Scientist: The target is an alpha/beta hydrolase from Alteromonadales, and the binder is a nanobody. Both chains are numbered sequentially from the first residue shown.
Target: MVPPYARKDVQIEARPSTENSPEIFGKADLFLSFIENELIPFIENKYSINDNRVLSGFSAGGSFVLYTIVTKPELFNGYFAFSPAAWYDNSIVVQNFKNGLTELSGKPLFLYLSIGGNENEIITGSFKGLLSAIESNAPVNFYYAHHYSENVGHSENPYYSVPKALLAYYEFREKYNTYQPSQVM
Starting nanobody: QVQLQESGGGLVQAGGSLRLSCAASGGTSSSYSMGWFRQAPGKEREFVAASSGLGGSTYYADSVRGRFTISRDNAKNTVYLEMNSLKPEDTAVYYCAASEIYYSGPAFRGFRDFWGQGTQVTVSS

Modelled complex:
């Protein structure tokens, strides 16, 4: 788990408010526009950074990660979705993700997915839907890893997931290019 | 550290069945994904089947879908591959693999951390 400040990889975490989760989903395009056009240029202008960019999110923020990877895949090198709230609105998040996967092409992409082993059936059901969508619709350069966190609930899952997601991301990067991100950090 | 031991390989006639077993030791977490790869002489190792941790999803190569079934017994930390309707082209060394994190994609089944020594399956015509 790498702090997102000074001389480090740029990491943006999407963190939903539980009271405002439905409205956050409805404004995802505005938030993504802010990230692309304002936040990233600001950070790049202020800091000396490498090109390792990771977007991570939990619950509703995890669903924003799924939106981002199929909408603006070029913005980040790695995408981490922890316990994504993909069940919401009759699983429209799963269906939109599935359809968006067919539009992808270009550079290799990496998605890390996780869910707690003690989470309820609605959350685990939509998670399996995401895995099925990847297997049916993702292009050849789409790579993912997933993990079920044994004996872990919804609120605790990000804590157990972040170190594993970072490990999986660096293993992906080593296999797909000669650049060694650990030496820059 | 996880250690994997395969068993159940052998010689079988085309159309026959075999059951492979892989017992894991040195790591007992049911969160590990486990699965099977195979390598025929002169060919690259290829994915056969996987079972993700905690009773999650199962995955199959297209060449075996409908004929092979993967299952696991988390209490015994053991994964099984039931192979039915075997064909001569199923002849290969079958390797058990395990990973704490399952790495997969439509064209890529990789990043396995632990491998067994392999068990030979030979299907005669």
């Amino acid at each position: 788990m790498v702090p997102p400040y000074a001389r480090k990889d740029v990491q943006i975490e999407a963190r939903p408010s539980t009271e405002n989760s439905p409205e956050i989903f409805g404004k995802a395009d505005l938030f993504l526009s802010f990230i692309e056009n304002e936040l990233i240029p600001f950070i790049e202008n202020k800091y000396s950074i490498n090109d390792n960019r990771v977007l991570s999110g939990f619950s509703a923020g995890g669903s924003f990660v799924l939106y981002t990877i199929v909408t603006k895949p070029e913005l980040f090198n790695g995408y981490f979705a922890f316990s994504p709230a993909a069940w919401y609105d009759n699983s429209i998040v799963v269906q939109n993700f599935k359809n968006g996967l067919t539009e992808l092409s270009g550079k290799p992409l990496f998605l890390y997915l996780s869910i707690g082993g003690n989470e309820n059936e609605i959350i685990t059901g939509s998670f399996k839907g995401l895995l099925s969508a990847i297997e049916s619709n993702a292009p050849v350069n789409f790579y993912y890893a997933h993990h079920y966190s044994e004996n872990v609930g919804h609120s605790e899952n990000p804590y157990y997931s972040v170190p594993k997601a970072l490990l999986a991301y660096y293993e992906f990067r080593e296999k797909y290019n000669t650049y060694q991100p650990s030496q820059v950090m | 550290q996880v250690q994997l031991q395969e068993s159940g390989g052998g010689l079988v006639q085309a159309g026959g069945s075999l059951r492979l077993s892989c017992a894991a030791s040195g790591g007992t977490s049911s969160s590990y994904s486990m699965g099977w790869f195979r390598q025929a002489p002169g060919k690259e190792r290829e994915f056969v089947a996987a079972s993700s941790g905690l009773g999650g999803s199962t995955y199959y190569a297209d060449s075996v879908r409908g004929r092979f079934t993967i299952s696991r017994d988390n209490a015994k930390n053991t994964v099984y591959l039931e192979m039915n309707s075997l064909k001569p082209e199923d002849t290969a060394v079958y390797y058990c693999a395990a990973s704490e994190i399952y790495y997969s994609g439509p064209a890529f089944r990789g990043f396995r951390d632990f491998w067994g020594q392999g068990t030979q399956v030979t299907v005669s015509s």
Every structure and every outcome discussed here is computed by a model, not measured at the bench.

Thinking about Gly105 to Phe for the binder. It sits in CDR3 and only grazes the target's Phe142. Worth it?

Colleague: Probably, yes. A gain in binding is predicted, and this becomes the incumbent. The binding pose shifts, and Phe105 now packs against the target's Phe110, Tyr143, Glu171, Phe172 and Tyr176. Nearby, the binder's Tyr102 gains packing on Tyr144, while its Tyr59 loses Glu135. The likely reason is that a large aromatic side chain fills a mostly aromatic patch that glycine leaves empty.

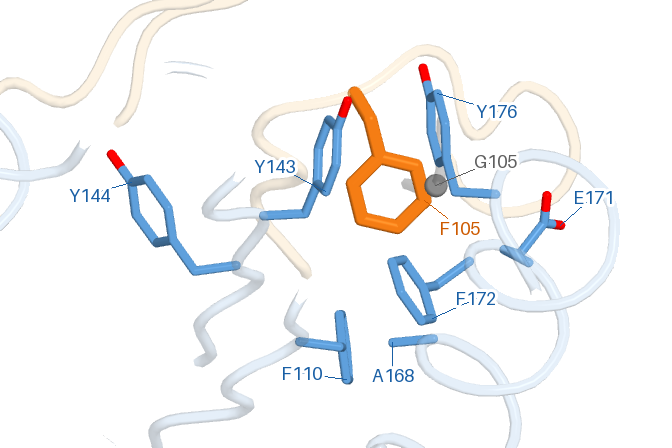
Gly105 to Phe, with the old side chain in gray, the new one in orange and target residues, including Phe110, Tyr143, Phe172 and Tyr176, in blue. Each close-up shows one of several predicted models, with close polar atoms joined by dashes; some don't hold up in repeat predictions, and the text doesn't count them.

Scientist: Next, a double mutation: Ser52 to Lys in CDR2 and Ser104 to Ile in CDR3. Ser52 makes slight contact with the target's His146. Ser104 packs against the target's Tyr144, shares a backbone-to-backbone hydrogen bond with it, and adds a side-chain hydrogen bond to its backbone. Relative to the incumbent, would the pair be expected to raise or lower binding?

Colleague: It is predicted to lower it, and by a lot. The incumbent stays. The model finds no settled placement for this design, so there are no new contacts to read. Isoleucine cannot make the hydrogen bond that the serine side chain makes, which may contribute, but the two mutations are not separated.

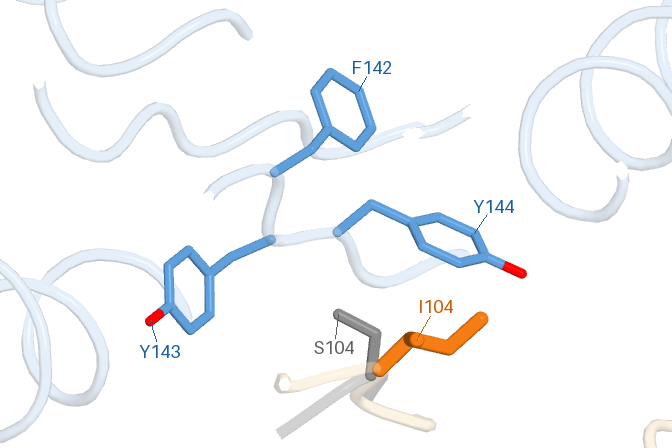
Ser104 to Ile, beside the target's Phe142, Tyr143 and Tyr144.

Scientist: Comment on whether Ser52 to Asp with Phe108 to Ile favours or disfavours binding to the target. Ser52 still has only that slight contact with His146, and Phe108, in CDR3, just brushes the target's Glu171.

Colleague: The pair is predicted to favour binding, and it is carried forward as the incumbent. Asp52 hydrogen-bonds to the target's His146 and packs against it, while Ile108 touches Glu171 as lightly as Phe108 did. The binder's Glu100 also gains a hydrogen bond to His147. A polar, acidic side chain plausibly suits a histidine neighbour, though the prediction doesn't say how the credit divides.

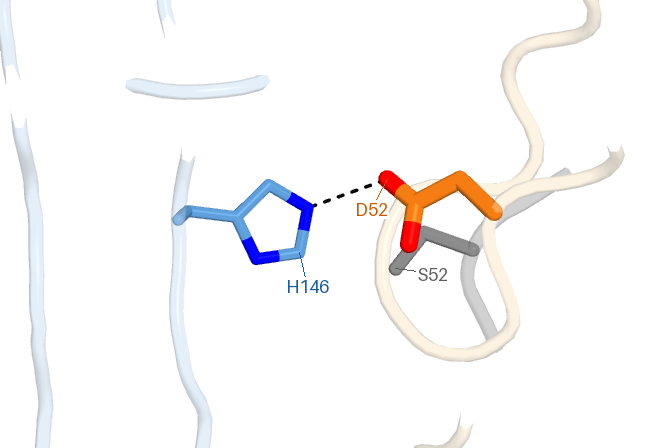
Ser52 to Asp, next to the target's His146.

Scientist: Is Ile101 to Leu bad news for the binding of the binder? Ile101 is in CDR3 and packs against the target's His147 and Lys164.

Colleague: Yes, it's predicted to be very bad news, so the incumbent is unchanged. Oddly, Leu101 keeps both contacts and adds Tyr112. Elsewhere the binder's Ser31 loses its hydrogen bond to Glu150, and Pro106 and Ala107 lose their packing on Lys175 and Glu171. The contacts at 101 don't explain so large a drop; perhaps the different branching of leucine fits this spot less well.

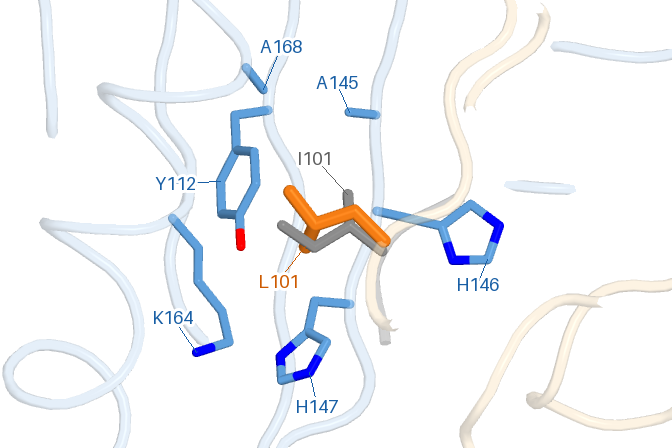
Ile101 to Leu, among target residues including Tyr112, His146, His147 and Lys164.

Scientist: Thinking about four mutations at once: Gly55 to Glu in CDR2, with Tyr102 to His, Tyr103 to Val and Phe105 to Tyr in CDR3. Gly55 lightly touches the target's Leu131 and His146. Tyr102 packs against Tyr144 and His146 and shares a backbone-to-backbone hydrogen bond with His146. Tyr103 packs against Ala145 and Ala168, and Phe105 holds its aromatic patch. Worth it?

Colleague: Probably not; binding is predicted to fall far, and the incumbent stays. No settled pose emerges. Histidine and valine both offer less surface than the tyrosines they replace, which may weaken the packing, but with four changes together no single one can be blamed.

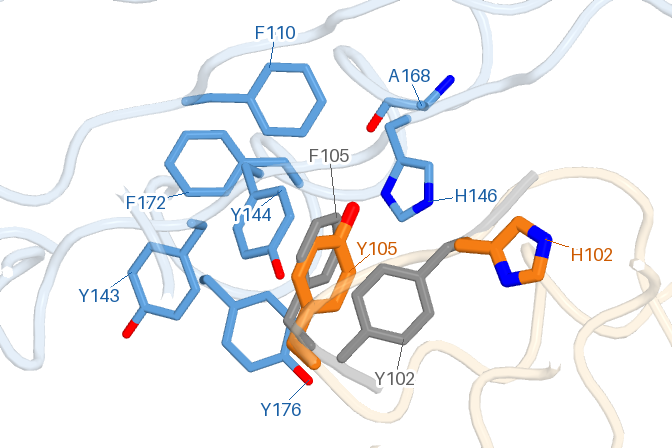
Phe105 to Tyr and Tyr102 to His, with target residues including Phe110, Tyr143, Tyr144, His146 and Phe172.

Scientist: Now a single change at one of those positions, Tyr102 to Asp. The tyrosine has the same contacts with the target's Tyr144 and His146. Relative to the incumbent, would it be expected to raise or lower binding?

Colleague: It is predicted to lower it, and severely. The incumbent holds. The model cannot place this design with confidence either. Here the mutation stands alone, so the predicted loss belongs to it. Aspartate has no aromatic ring to pack against Tyr144 and His146, which is the probable cause.

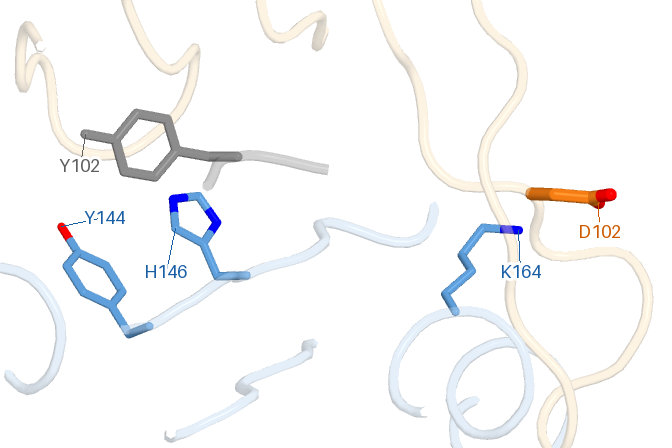
Tyr102 to Asp, laid onto the earlier design's pose, near the target's Tyr144, His146 and Lys164.

Scientist: Comment on whether Ser31 to Asp, Leu54 to Asn, Ser57 to Asp and Tyr102 to Asp together favour or disfavour binding. Ser31, in CDR1, packs against the target's Tyr148 and hydrogen-bonds to Glu150. Leu54, in CDR2, packs against Phe127, Leu131, His146 and Tyr148. Ser57, also CDR2, hydrogen-bonds to Glu135. Tyr102 is as before.

Colleague: The set is predicted to disfavour binding strongly, and the incumbent remains. Again there is no dependable pose. Tyr102 to Asp is already predicted to be very damaging alone. The other three can't be judged separately, though new acids at 31 and 57 would probably be repelled by the target's Glu150 and Glu135.

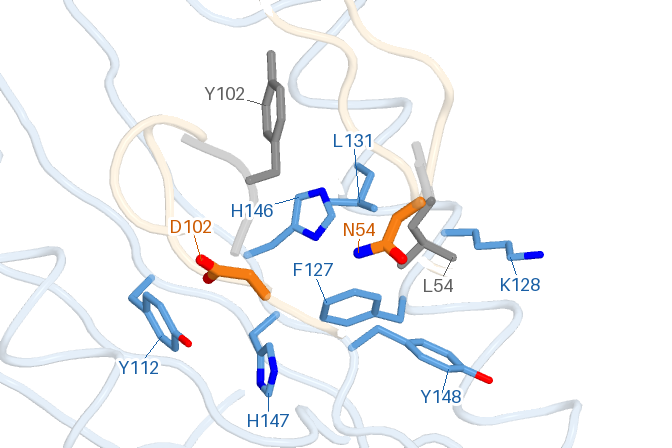
Leu54 to Asn and Tyr102 to Asp, laid onto the earlier design's pose, with target residues including Phe127, Leu131, His146 and Tyr148.

Scientist: Is Gly110 to Val bad news for binding? Gly110 is in CDR3 and has a slight contact with the target's Glu171.

Colleague: Yes, it's expected to be bad news, though not on the scale of the previous design. The incumbent stays. Val110 actually gains packing against the target's Leu167, so the contacts don't account for the result. One possibility is that valine, being bulkier and less flexible than glycine, strains the loop.

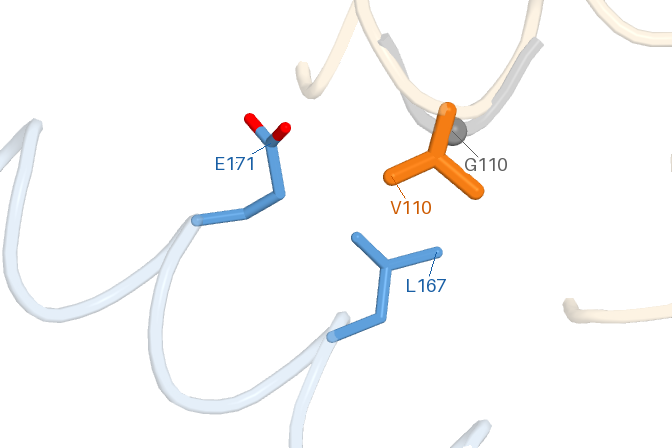
Gly110 to Val, near the target's Leu167 and Glu171.

Scientist: Thinking about Ser31 to Thr, Asp52 to Ser, Phe105 to Gly and Arg109 to Ala. Ser31 touches the target's Tyr148 and Glu150, Asp52 touches His146, and Phe105 sits in its aromatic patch. Arg109, in CDR3, packs against Glu171 and forms a salt bridge with Glu174. Worth it?

Colleague: Probably not; binding is predicted to fall, and the incumbent is kept. Thr31 retains both contacts, and Ser52 keeps its hydrogen bond to His146. Gly105, however, merely grazes Tyr143, and Ala109 loses the salt bridge. The lost aromatic packing and lost charge pairing are both plausible causes, and they aren't separated.

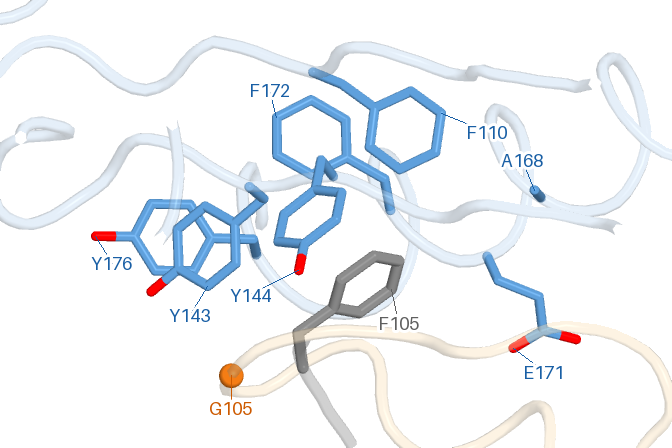
Phe105 to Gly, with target residues including Phe110, Tyr143, Glu171, Phe172 and Tyr176.

Scientist: Two neighbours in CDR2: Leu54 to Val and Gly55 to Thr. Leu54 packs against the target's Phe127, Leu131, His146 and Tyr148; Gly55 only skims Leu131 and His146. Relative to the incumbent, would they be expected to raise or lower binding?

Colleague: They are predicted to raise it, and the pair defines the new incumbent. Val54 keeps Leu131, His146 and Tyr148 and trades Phe127 for Lys128. Thr55 packs against Leu131 and hydrogen-bonds to Glu135. There are costs: the binder's Glu100 loses its salt bridge with Lys164, and Asp52 now lies near the like-charged Glu135. Threonine's added methyl and hydroxyl groups probably help, but the credit is shared.

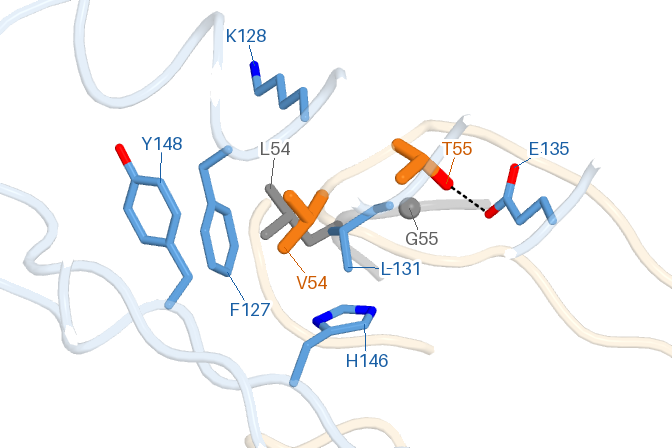
Leu54 to Val and Gly55 to Thr, with target residues including Lys128, Leu131, Glu135, His146 and Tyr148.

Scientist: Comment on whether Ser31 to Thr, Tyr102 to Phe, Phe105 to Ile and Phe111 to Val favour or disfavour binding. Ser31, Tyr102 and Phe105 have their familiar contacts with the target, and Phe111, in CDR3, has no lasting one.

Colleague: Together they are predicted to favour binding, and they are carried forward. Phe102 keeps every contact of Tyr102, which suggests the hydroxyl is not essential there. Thr31 keeps Tyr148 but loses the hydrogen bond to Glu150. Ile105 keeps Tyr143, Phe172 and Tyr176 but gives up Phe110 and Glu171, and Val111 still has no steady contact. On balance contacts are lost, so they don't explain the gain.

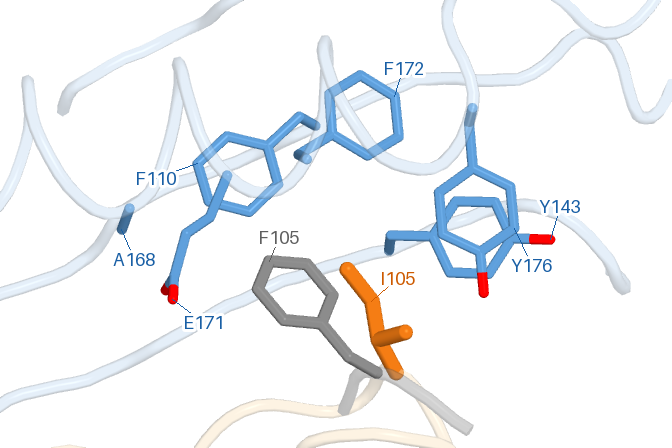
Phe105 to Ile, among target residues including Phe110, Tyr143, Glu171, Phe172 and Tyr176.

Scientist: Is Val54 to Asp bad news for the binder? Val54 packs against the target's Lys128, Leu131, His146 and Tyr148.

Colleague: Yes, it's predicted to be very bad news, and the incumbent stands. No reliable pose is found. As the only change, it carries the whole predicted loss. Most likely a charged side chain is a poor substitute for a nonpolar one beside Leu131.

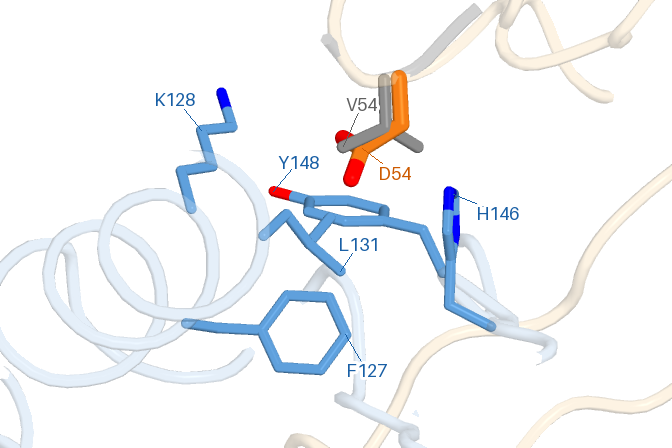
Val54 to Asp, laid onto the earlier design's pose, with target residues including Lys128, Leu131, His146 and Tyr148.

Scientist: Thinking about Ser29 to Gly, Asp52 to Thr, Tyr103 to Phe and Ile105 to Val. Ser29, in CDR1, packs against the target's Glu150. Asp52 hydrogen-bonds to His146 but sits near Glu135. Tyr103 packs against Ala145, and Ile105 against Tyr143, Phe172 and Tyr176. Worth it?

Colleague: Probably not; a large fall in binding is predicted, and the incumbent is retained. The model settles on no pose. Valine is smaller than isoleucine and may fill the aromatic patch less well, but the four mutations can't be told apart.

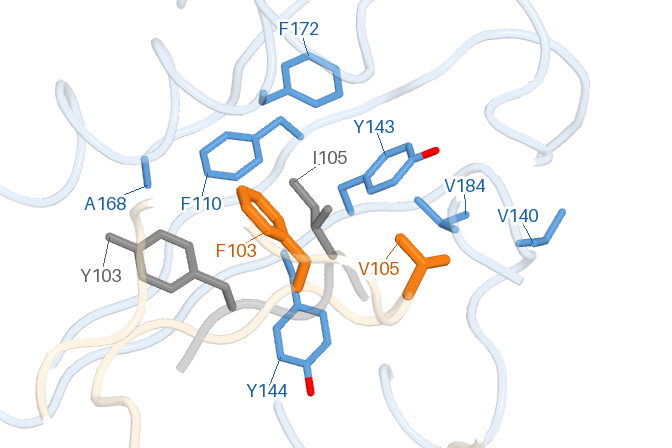
Tyr103 to Phe and Ile105 to Val, with target residues including Phe110, Tyr143, Ala168 and Phe172.

Scientist: Another group: Ser33 to Ala in CDR1, with Ile105 to Phe, Ala107 to Glu and Arg112 to Tyr in CDR3. Ser33 has no steady contact, Ile105 is as before, Ala107 barely meets the target's Lys175, and Arg112 forms a salt bridge with Glu171. Relative to the incumbent, would these be expected to raise or lower binding?

Colleague: The group is predicted to raise it, so this is the new incumbent. Phe105 packs against the target's Phe110, Tyr143, Glu171, Phe172 and Lys175, and Glu107 forms a salt bridge with Lys175. Tyr112 loses the one to Glu171, and Ala33 still touches nothing steadily. Restored aromatic packing and the new charge pair plausibly outweigh that loss, though neither is isolated.

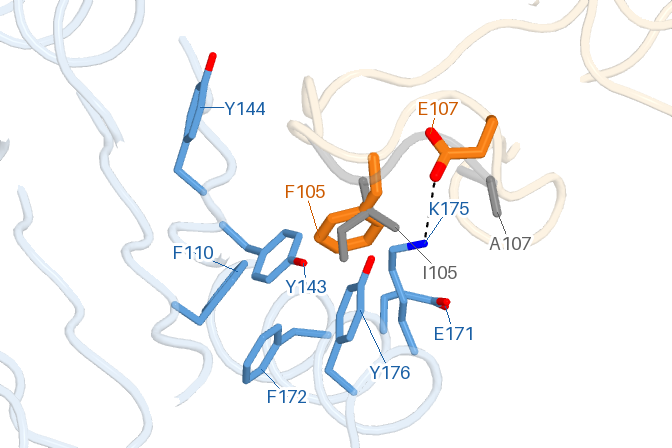
Ile105 to Phe and Ala107 to Glu, with target residues including Phe110, Tyr143, Glu171, Phe172 and Lys175.

Scientist: Comment on whether Ser29 to Ile favours or disfavours binding. Ser29 hydrogen-bonds to the target's Glu150 and packs against it.

Colleague: It is predicted to do neither; binding should stay about the same, and the incumbent is not replaced. Ile29 has no steady contact with the target, and the binder's Phe105 loses Phe110. Isoleucine cannot hydrogen-bond through its side chain, so the contact with Glu150 appears to contribute little.

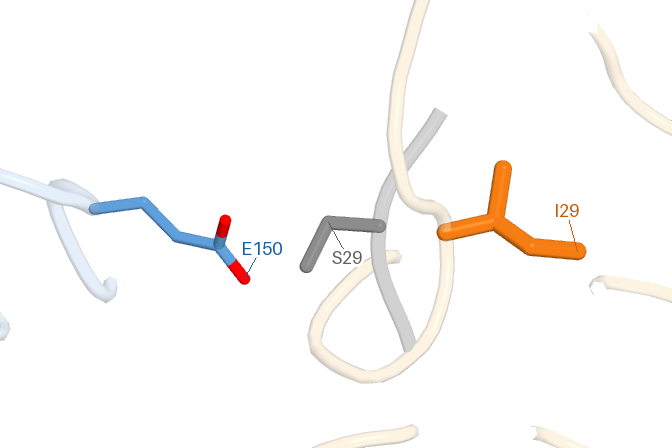
Ser29 to Ile, beside the target's Glu150.

Scientist: Which design is best overall, then?

Colleague: The one that brings in Ala33, Phe105, Glu107 and Tyr112. It is predicted to bind far better than the starting nanobody, with a confident modelled interface.
Best design: QVQLQESGGGLVQAGGSLRLSCAASGGTSSTYAMGWFRQAPGKEREFVAASDGVTGSTYYADSVRGRFTISRDNAKNTVYLEMNSLKPEDTAVYYCAASEIFYSFPEIRGVYDFWGQGTQVTVSS

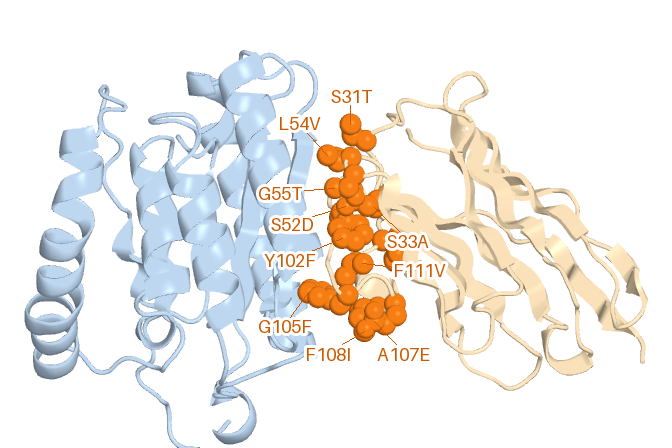
The whole complex, target in pale blue and binder in pale orange, with side chains that differ from the start shown as orange spheres.

Scientist: What does this target want from a binder?

Colleague: The predictions favor a CDR3 that carries most of the interface. Position 105 wants a large nonpolar side chain, preferably Phe, against the target's Phe110, Tyr143 and Phe172; Ile is tolerated in one group, while Gly is too small. Position 102 wants an aromatic, Tyr or Phe, against Tyr144 and His146, and Asp there is to be avoided. Ile101 and Gly110 are best left alone, since Leu and Val are each predicted to hurt by themselves. Keeping Ser104 and Tyr103 is prudent, though their replacements were only seen in groups.

Scientist: And charge, and the other loops?

Colleague: Acids in CDR3 can pair with the target's lysines: Glu100 with Lys164 and, with shared credit, Glu107 with Lys175. In CDR2, position 54 wants a nonpolar side chain, Val or Leu, near Leu131, and never Asp. Thr55 and Asp52 look favourable, reaching Glu135 and His146, but each arrived with a partner. CDR1 matters less at position 29, where losing the contact with Glu150 is predicted to cost nothing. Extra acids facing Glu135 or Glu150 are a risk, though that rests on grouped mutations.